Student: Here are a bacterial acylphosphatase and a nanobody designed against it.

Target: MVLHAIIKGKVQGVGYRYFTQKIASELKLKGWVKNNPDGTVEVWAEGDENTLNIFLDNLRKGPPLSFVEDIKYEFIDKEGGFADFEIRY

Starting nanobody: QVQLVESGGGLVQAGGSLRLSCAASGSGASIITMGWYRQAPGKQRDFLAVIDIDGKAYYADSVKGRFTISRDNAKNTAYLQMNSLKVEDTAVYYCAALEDDLTGITYWGQGTQVTVSS

In silico complex, binder last:
């Protein structure tokens, strides 16, 4: 299962990508996170659905200096694309 | 490496005002984002406000209209102007700062007590 999410708010310049990578690693999720030019953060996470829901709850909280306004997300039925969880630039 | 020192806390009567300061020191690097939290006894640490290096500010709904965050980039200092204080605003107020978006390390001050009496 894949979670694909776009996070809106004060989410760049607040350590959001580091926070995302740390949580994903603790949950043993694979994929990536990046900053988009429009000020959003984009996340692609591969794992089981229960773990991905826990991950999504953490994305709603964010790191201490963030302010999450909205998350647009979808679950996609596929697996096996990535070996770790990386920050993309 | 970054040290944060809060000041300006104290005892104030309900309806009064107080201005907190948070000075960042021990680094030549720019602080990109600064913010304020508070914690009342037995409660979780609550987000209040954050300000970026360009001066754009974001507030929790609970303090919007009463509190104003500002910063002086030349002094690496953030301020919290608190107006129309209520007994419910009684807490330890903490400054937080982010130096580097890639490491994600948040520095915290030791806190300053604000007590609002009725």
């Amino acid at each position: 299962m894949v979670l694909h999410a776009i996070i809106k708010g004060k989410v760049q310049g607040v350590g959001y990508r580091y926070f995302t990578q740390k949580i994903a690693s603790e949950l043993k999720l694979k994929g990536w996170v990046k900053n988009n030019p429009d000020g959003t953060v984009e996340v692609w996470a591969e794992g089981d659905e229960n773990t991905l829901n826990i991950f999504l709850d953490n994305l709603r909280k964010g790191p201490p200096l963030s302010f999450v306004e909205d998350i647009k997300y979808e679950f996609i039925d596929k697996e096996g694309g990535f070996a770790d969880f990386e920050i993309r630039y | 490496q970054v040290q944060l020192v809060e000041s300006g806390g104290g005892l104030v009567q309900a309806g009064g005002s107080l201005r907190l300061s948070c000075a960042a020191s021990g680094s030549g690097a720019s602080i990109i984002t600064m913010g304020w939290y508070r914690q009342a006894p037995g409660k979780q640490r609550d987000f209040l406000a954050v300000i970026d290096i360009d001066g754009k500010a974001y507030y929790a709904d609970s303090v919007k209209g009463r509190f104003t965050i500002s910063r002086d980039n030349a002094k690496n200092t953030a301020y919290l102007q608190m107006n129309s204080l209520k007994v419910e605003d009684t807490a330890v107020y903490y400054c937080a700062a982010l130096e580097d978006d890639l490491t994600g390390i948040t520095y915290w001050g030791q806190g300053t007590q604000v007590t609002v009496s009725s």

How does the nanobody sit?

Tutor: With each chain numbered sequentially, its CDR3 residue Asp101 hydrogen-bonds to the backbone of the target's Gly13, Val14 and Gly15 and forms a salt bridge with Arg17. In CDR2, Asp52 pairs with the target's Lys10. Framework residues Tyr37, Phe47 and Trp108 help cover the target's stretch from Pro64 to Phe67. All structures and effects here are predicted, not measured.

Student: Taking this as the reference, what do T33L and G104A do?

Tutor: They are predicted to diminish binding sharply. CDR1's Thr33 hydrogen-bonds to the target's Gly13 backbone and touches Leu65, while CDR3's Gly104 only grazes Gly15 and Tyr18. Leucine is larger and lacks threonine's hydroxyl, which may matter, but the mutant has no reliable pose to inspect.

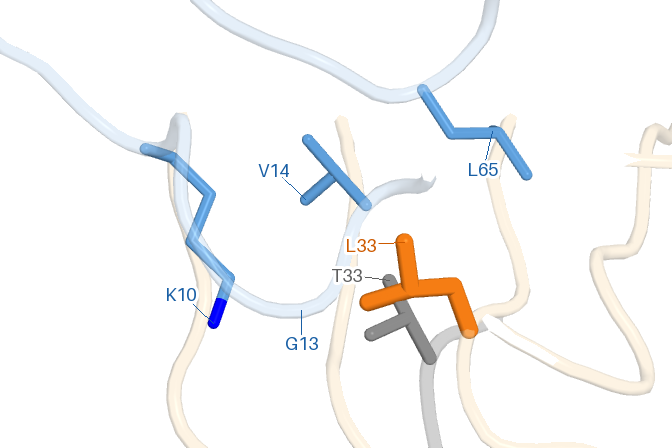
T33L near the target's Lys10, Gly13, Val14 and Leu65, with the old side chain gray, the new one orange and target residues blue. Each close-up shows one of several predicted models, with close polar atoms joined by dashes; only those that persist from model to model count as bonds in the text.

Student: What about I32N, G35Q and L98V?

Tutor: The modelled interface deteriorates badly, leaving no trustworthy placement. In the reference, the binder's Ile32 rests on the target's Gly13, Leu98 on Val14, and Gly35 lies near Leu65. Lost hydrophobic contact or crowding by glutamine could each be responsible.

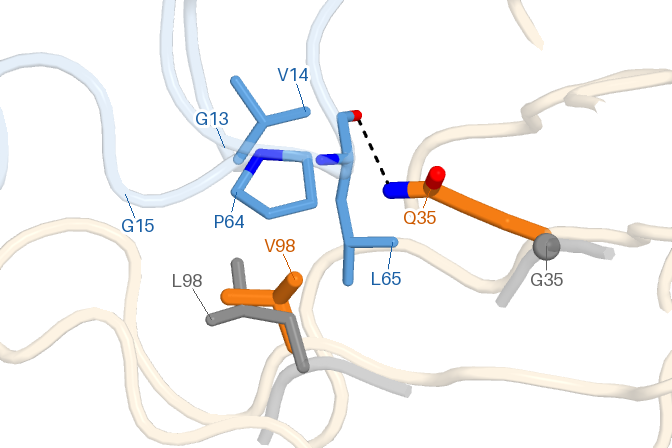
L98V and G35Q beside the target's Gly13 to Gly15, Pro64 and Leu65.

Student: And L102F with T103H, in CDR3?

Tutor: Predicted binding is essentially unchanged, so the reference stays. Phenylalanine meets the target's Tyr89 as leucine does, and histidine, like threonine, only brushes Tyr18. The rings find no new partners.

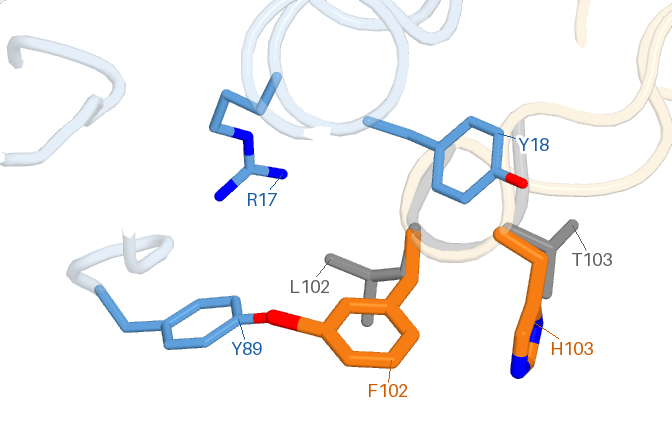
L102F and T103H with the target's Arg17, Tyr18 and Tyr89.

Student: How does D52Y fare?

Tutor: It is computed to be unfavorable. Tyrosine lies against the target's Lys10 and Val14 and hydrogen-bonds to the Leu65 backbone, but gives up the salt bridge to Lys10. That charge pairing seems worth more than the added contacts.

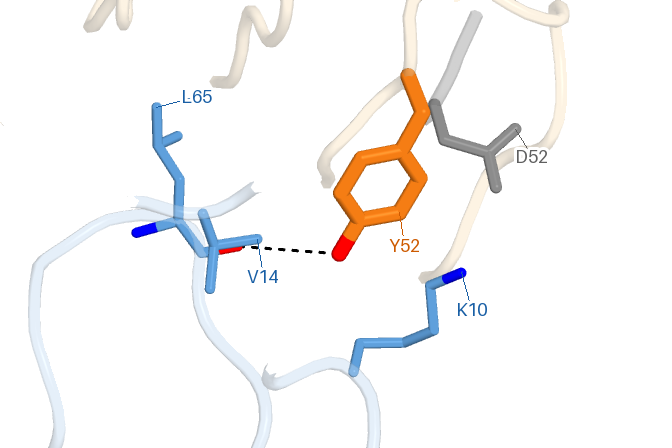
D52Y among the target's Lys10, Val14 and Leu65.

Student: Suppose we combine V50P, Y58D and T106S.

Tutor: That is computed to be highly unfavorable, with no dependable pose. The binder's Val50 covers the target's Leu65, Tyr58 covers Lys10 and Phe67, and Thr106 touches Pro64. The changes may strip packing from all these spots, and proline could distort its strand.

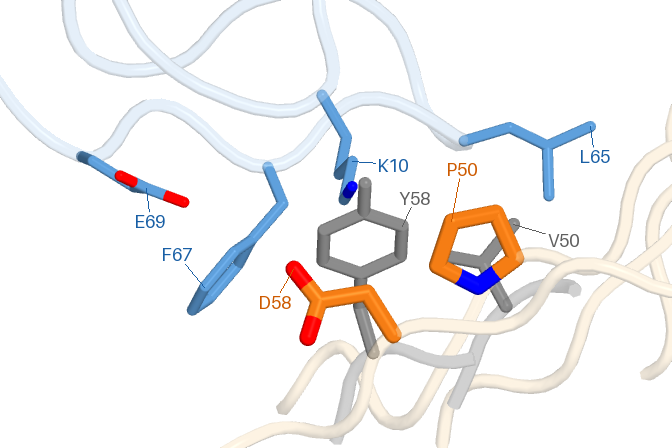
Y58D and V50P near the target's Lys10, Leu65, Phe67 and Glu69.

Student: What happens with G104F and T106Y?

Tutor: The modelled interface improves, and this mutant becomes the reference. Phe104 lies across the target's Val14, Gly15 and Tyr18, where glycine offered little. Tyr106 keeps the Pro64 contact and adds a hydrogen bond to the Val14 backbone. These CDR3 gains apparently outweigh the binder's Ile32 and Thr33 losing hold of the target's Gly13. The binder's Tyr37 also shifts its hydrogen bond from Pro64 to Leu65.

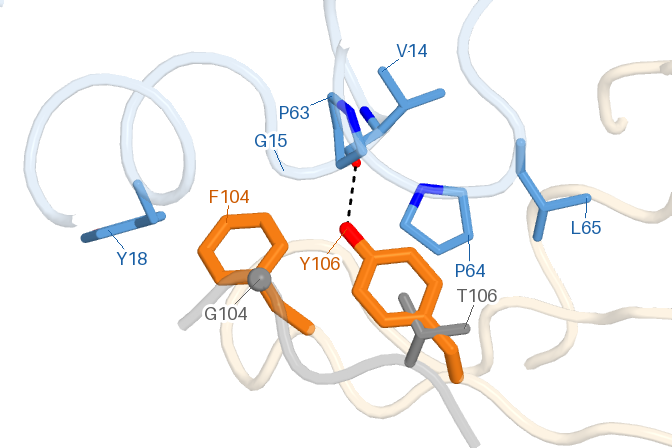
T106Y and G104F with the target's Val14, Gly15, Tyr18 and Pro63 to Leu65.

Student: From there, what of G35Q, Y58N and A97L?

Tutor: Predicted binding is greatly diminished, and no pose is convincing. The binder's Tyr58 spans the target's Gly9, Lys10 and Phe67, a lot for asparagine to cover. Its Gly35 and Ala97 sit just off the target's Leu65, perhaps without room to grow.

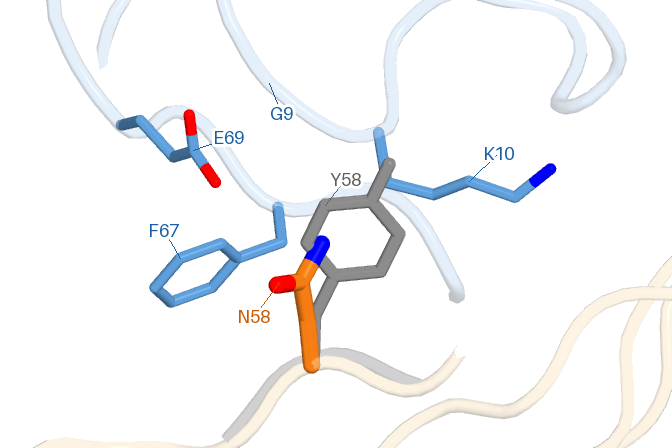
Y58N laid onto the earlier design's pose, near the target's Gly9, Lys10, Phe67 and Glu69.

Student: Does D100E matter?

Tutor: It is computed to be about neutral, and is not kept. Neither acid makes a lasting target contact from this CDR3 position, so the extra length has little to act on.

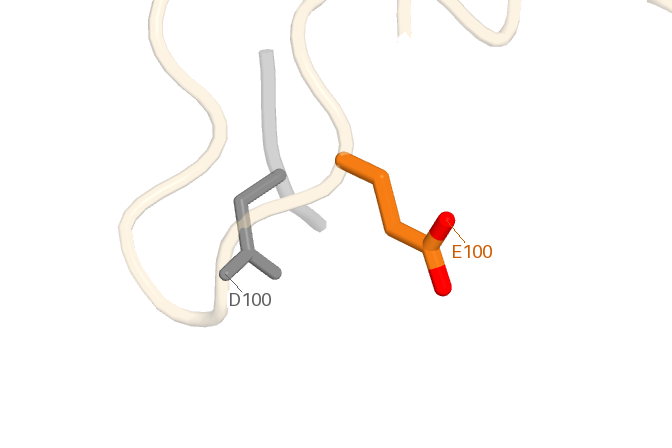
D100E, with no target residue close enough to draw.

Student: And E99D with Y106V?

Tutor: Together they are predicted to diminish binding. The binder's position 99 holds no steady contact either way. Val106 touches the target's Pro64 and Leu65 but lacks tyrosine's hydrogen bond to Val14, the likelier cause.

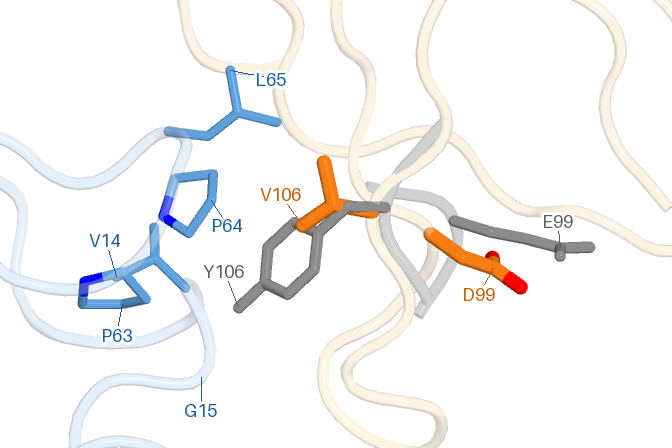
Y106V and E99D, with the target's Val14, Gly15 and Pro63 to Leu65.

Student: What does Y58K do?

Tutor: The modelled interface deteriorates severely. Lysine gains a salt bridge to the target's Glu69 and still touches Lys10, but loses the ring's contacts with Gly9 and Phe67. In this setting, the new charge pair seems unable to repay the lost packing.

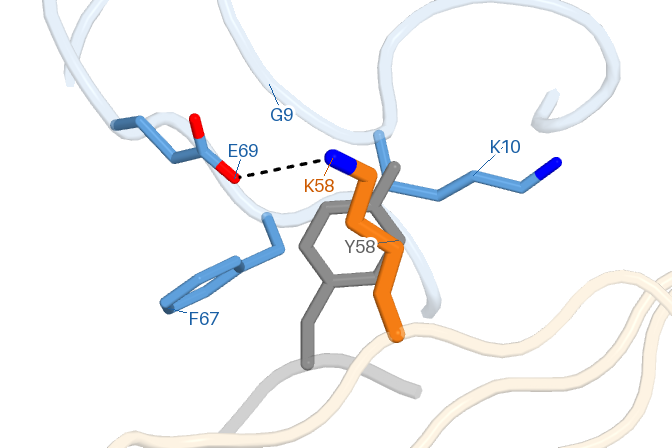
Y58K among the target's Gly9, Lys10, Phe67 and Glu69.

Student: How about V50I, Y59Q and Y106L?

Tutor: The combination is computed to be unfavorable. Ile50 extends beyond the target's Leu65 to Lys10 and Ser66, while the binder's position 59 still only skims Phe67. Leu106, like valine, touches Pro64 and Leu65 without bonding to Val14. That repeated loss points to tyrosine's value, though neither mutant isolates it.

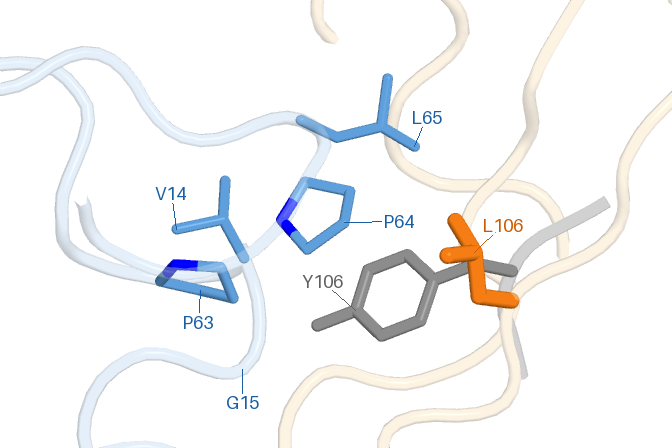
Y106L beside the target's Val14, Gly15 and Pro63 to Leu65.

Student: What is the effect of F104P?

Tutor: It is predicted to boost binding, giving a new reference. Proline keeps the target's Gly15 and Tyr18 but lets go of Val14. The binder's Thr33 regains its hydrogen bond to Gly13, Asp101 gains one to Val14, and Val50 reaches Lys10. Perhaps the compact, rigid ring helps CDR3 settle against the target loop.

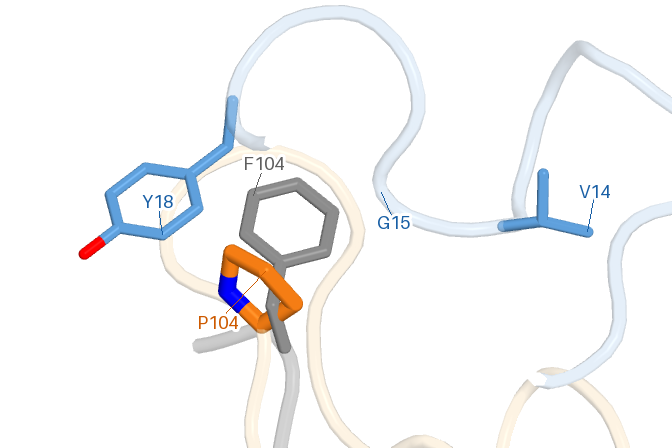
F104P against the target's Val14, Gly15 and Tyr18.

Student: And V50I, Y58H and A96L on that design?

Tutor: They are computed to be strongly unfavorable. Ile50 and Leu96 both still touch the target's Leu65, and His58 meets Phe67 as well as Lys10. However, the framework's Phe47 loses the target's Phe67, and Trp108 loses Pro64. Extra bulk around Leu65 may prop the surfaces apart.

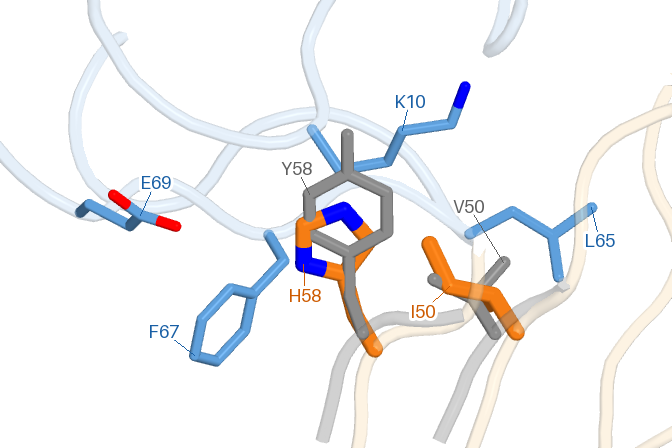
Y58H and V50I with the target's Lys10, Leu65, Phe67 and Glu69.

Student: What about V50S?

Tutor: With serine, the modelled interface deteriorates. Valine presses against the target's Lys10 and Leu65, whereas the smaller, polar serine scarcely reaches them, probably leaving a hydrophobic spot underfilled.

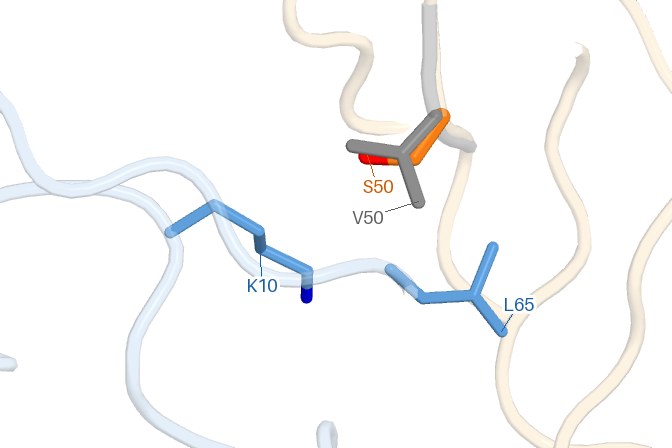
V50S next to the target's Lys10 and Leu65.

Student: How do Y58K, L98I and I105T do together?

Tutor: They are predicted to boost binding, and all are carried into the reference. Here the binder's Tyr58 rests only on the target's Lys10, while Lys58 lies along Phe67 and forms a salt bridge with Glu69. Ile98 adds Leu65 to its Val14 contact, Thr105 makes no steady contact, and Leu102 gains the target's Arg17 and Ile87. Unlike in the earlier Y58K mutant, lysine now meets Phe67, which may help. But Pro104 and the accompanying changes also differ, so lysine cannot take sole credit.

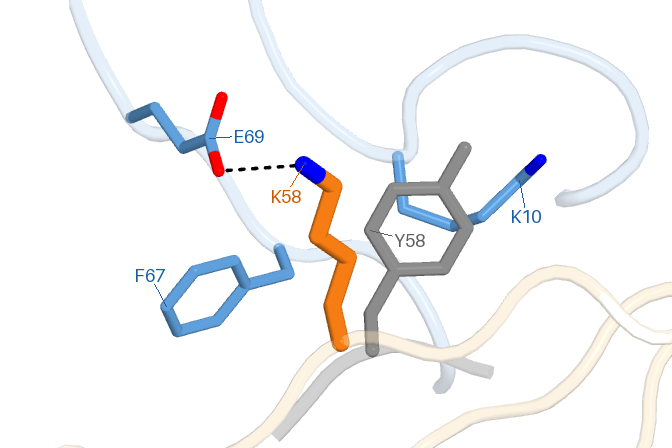
Y58K with the target's Lys10, Phe67 and Glu69.

Student: What follows from T33I, G35S and D52E?

Tutor: A steep fall in predicted binding, with no reliable pose. The changes put at risk Thr33's hydrogen bond to the target's Gly13, the space between Gly35 and the target's Leu65, and the geometry of Asp52's salt bridge to Lys10. Which matters most is unresolved.

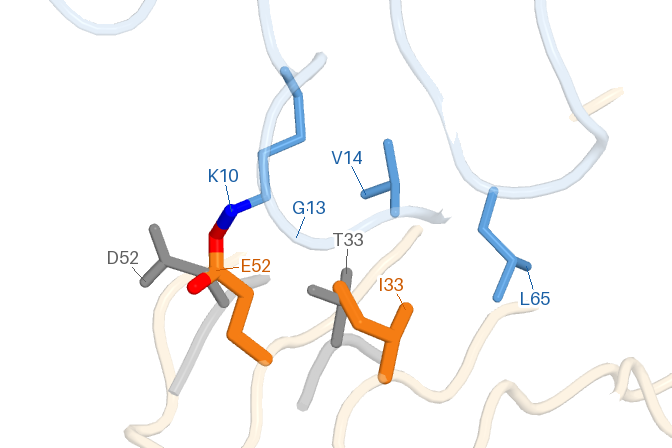
T33I and D52E near the target's Lys10, Gly13, Val14 and Leu65.

Student: And Y59K with D101S?

Tutor: The modelled interface deteriorates drastically. The binder's position 59 remains at the fringe of the target's Phe67. Ser101, though, loses aspartate's backbone hydrogen bonds and its salt bridge to Arg17, and neighboring Leu102 comes away from the target's Arg17, Ile87 and Tyr89. Losing the carboxylate is the likely cause.

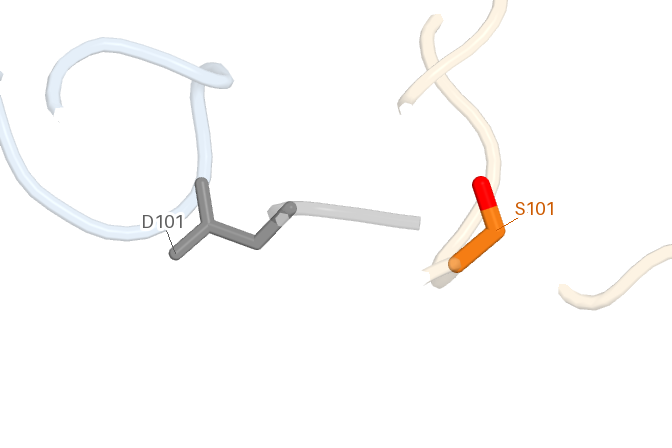
D101S, with the old binder laid onto the new pose and no target residue close enough to draw.

Student: Which design comes out best overall?

Tutor: The one carrying Y58K, L98I, G104P, I105T and T106Y. Its modelled interface is confidently placed and greatly improved over the start.

Final nanobody: QVQLVESGGGLVQAGGSLRLSCAASGSGASIITMGWYRQAPGKQRDFLAVIDIDGKAKYADSVKGRFTISRDNAKNTAYLQMNSLKVEDTAVYYCAAIEDDLTPTYYWGQGTQVTVSS

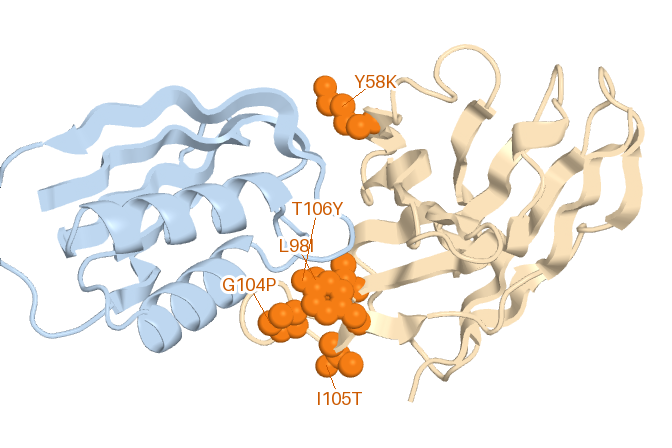
The whole final complex, with the target pale blue, the binder pale orange and side chains that differ from the start as orange spheres.

Student: So what does this target want from a binder?

Tutor: The predictions favor a firm grip on its Gly13 to Gly15 loop: aspartate at binder position 101 to meet the backbone and Arg17, compact proline at 104, and tyrosine at 106 to hydrogen-bond with Val14. They also favor an acid at 52, opposite the target's Lys10.

Around the target's Leu65, they favor modest hydrophobic side chains, namely the binder's Val50, Ala96 and Ile98, with framework aromatics covering the target's Pro64 and Phe67. Lysine at binder position 58 can pair with the target's Glu69, but its merit depends on context.

Avoid serine at binder position 50 and removing the charge at 52 or 101. Be wary of replacing the binder's Thr33 or enlarging Gly35, since every such mutant loses its pose, though always alongside other changes. A new contact is favored only when it costs little of the existing fit.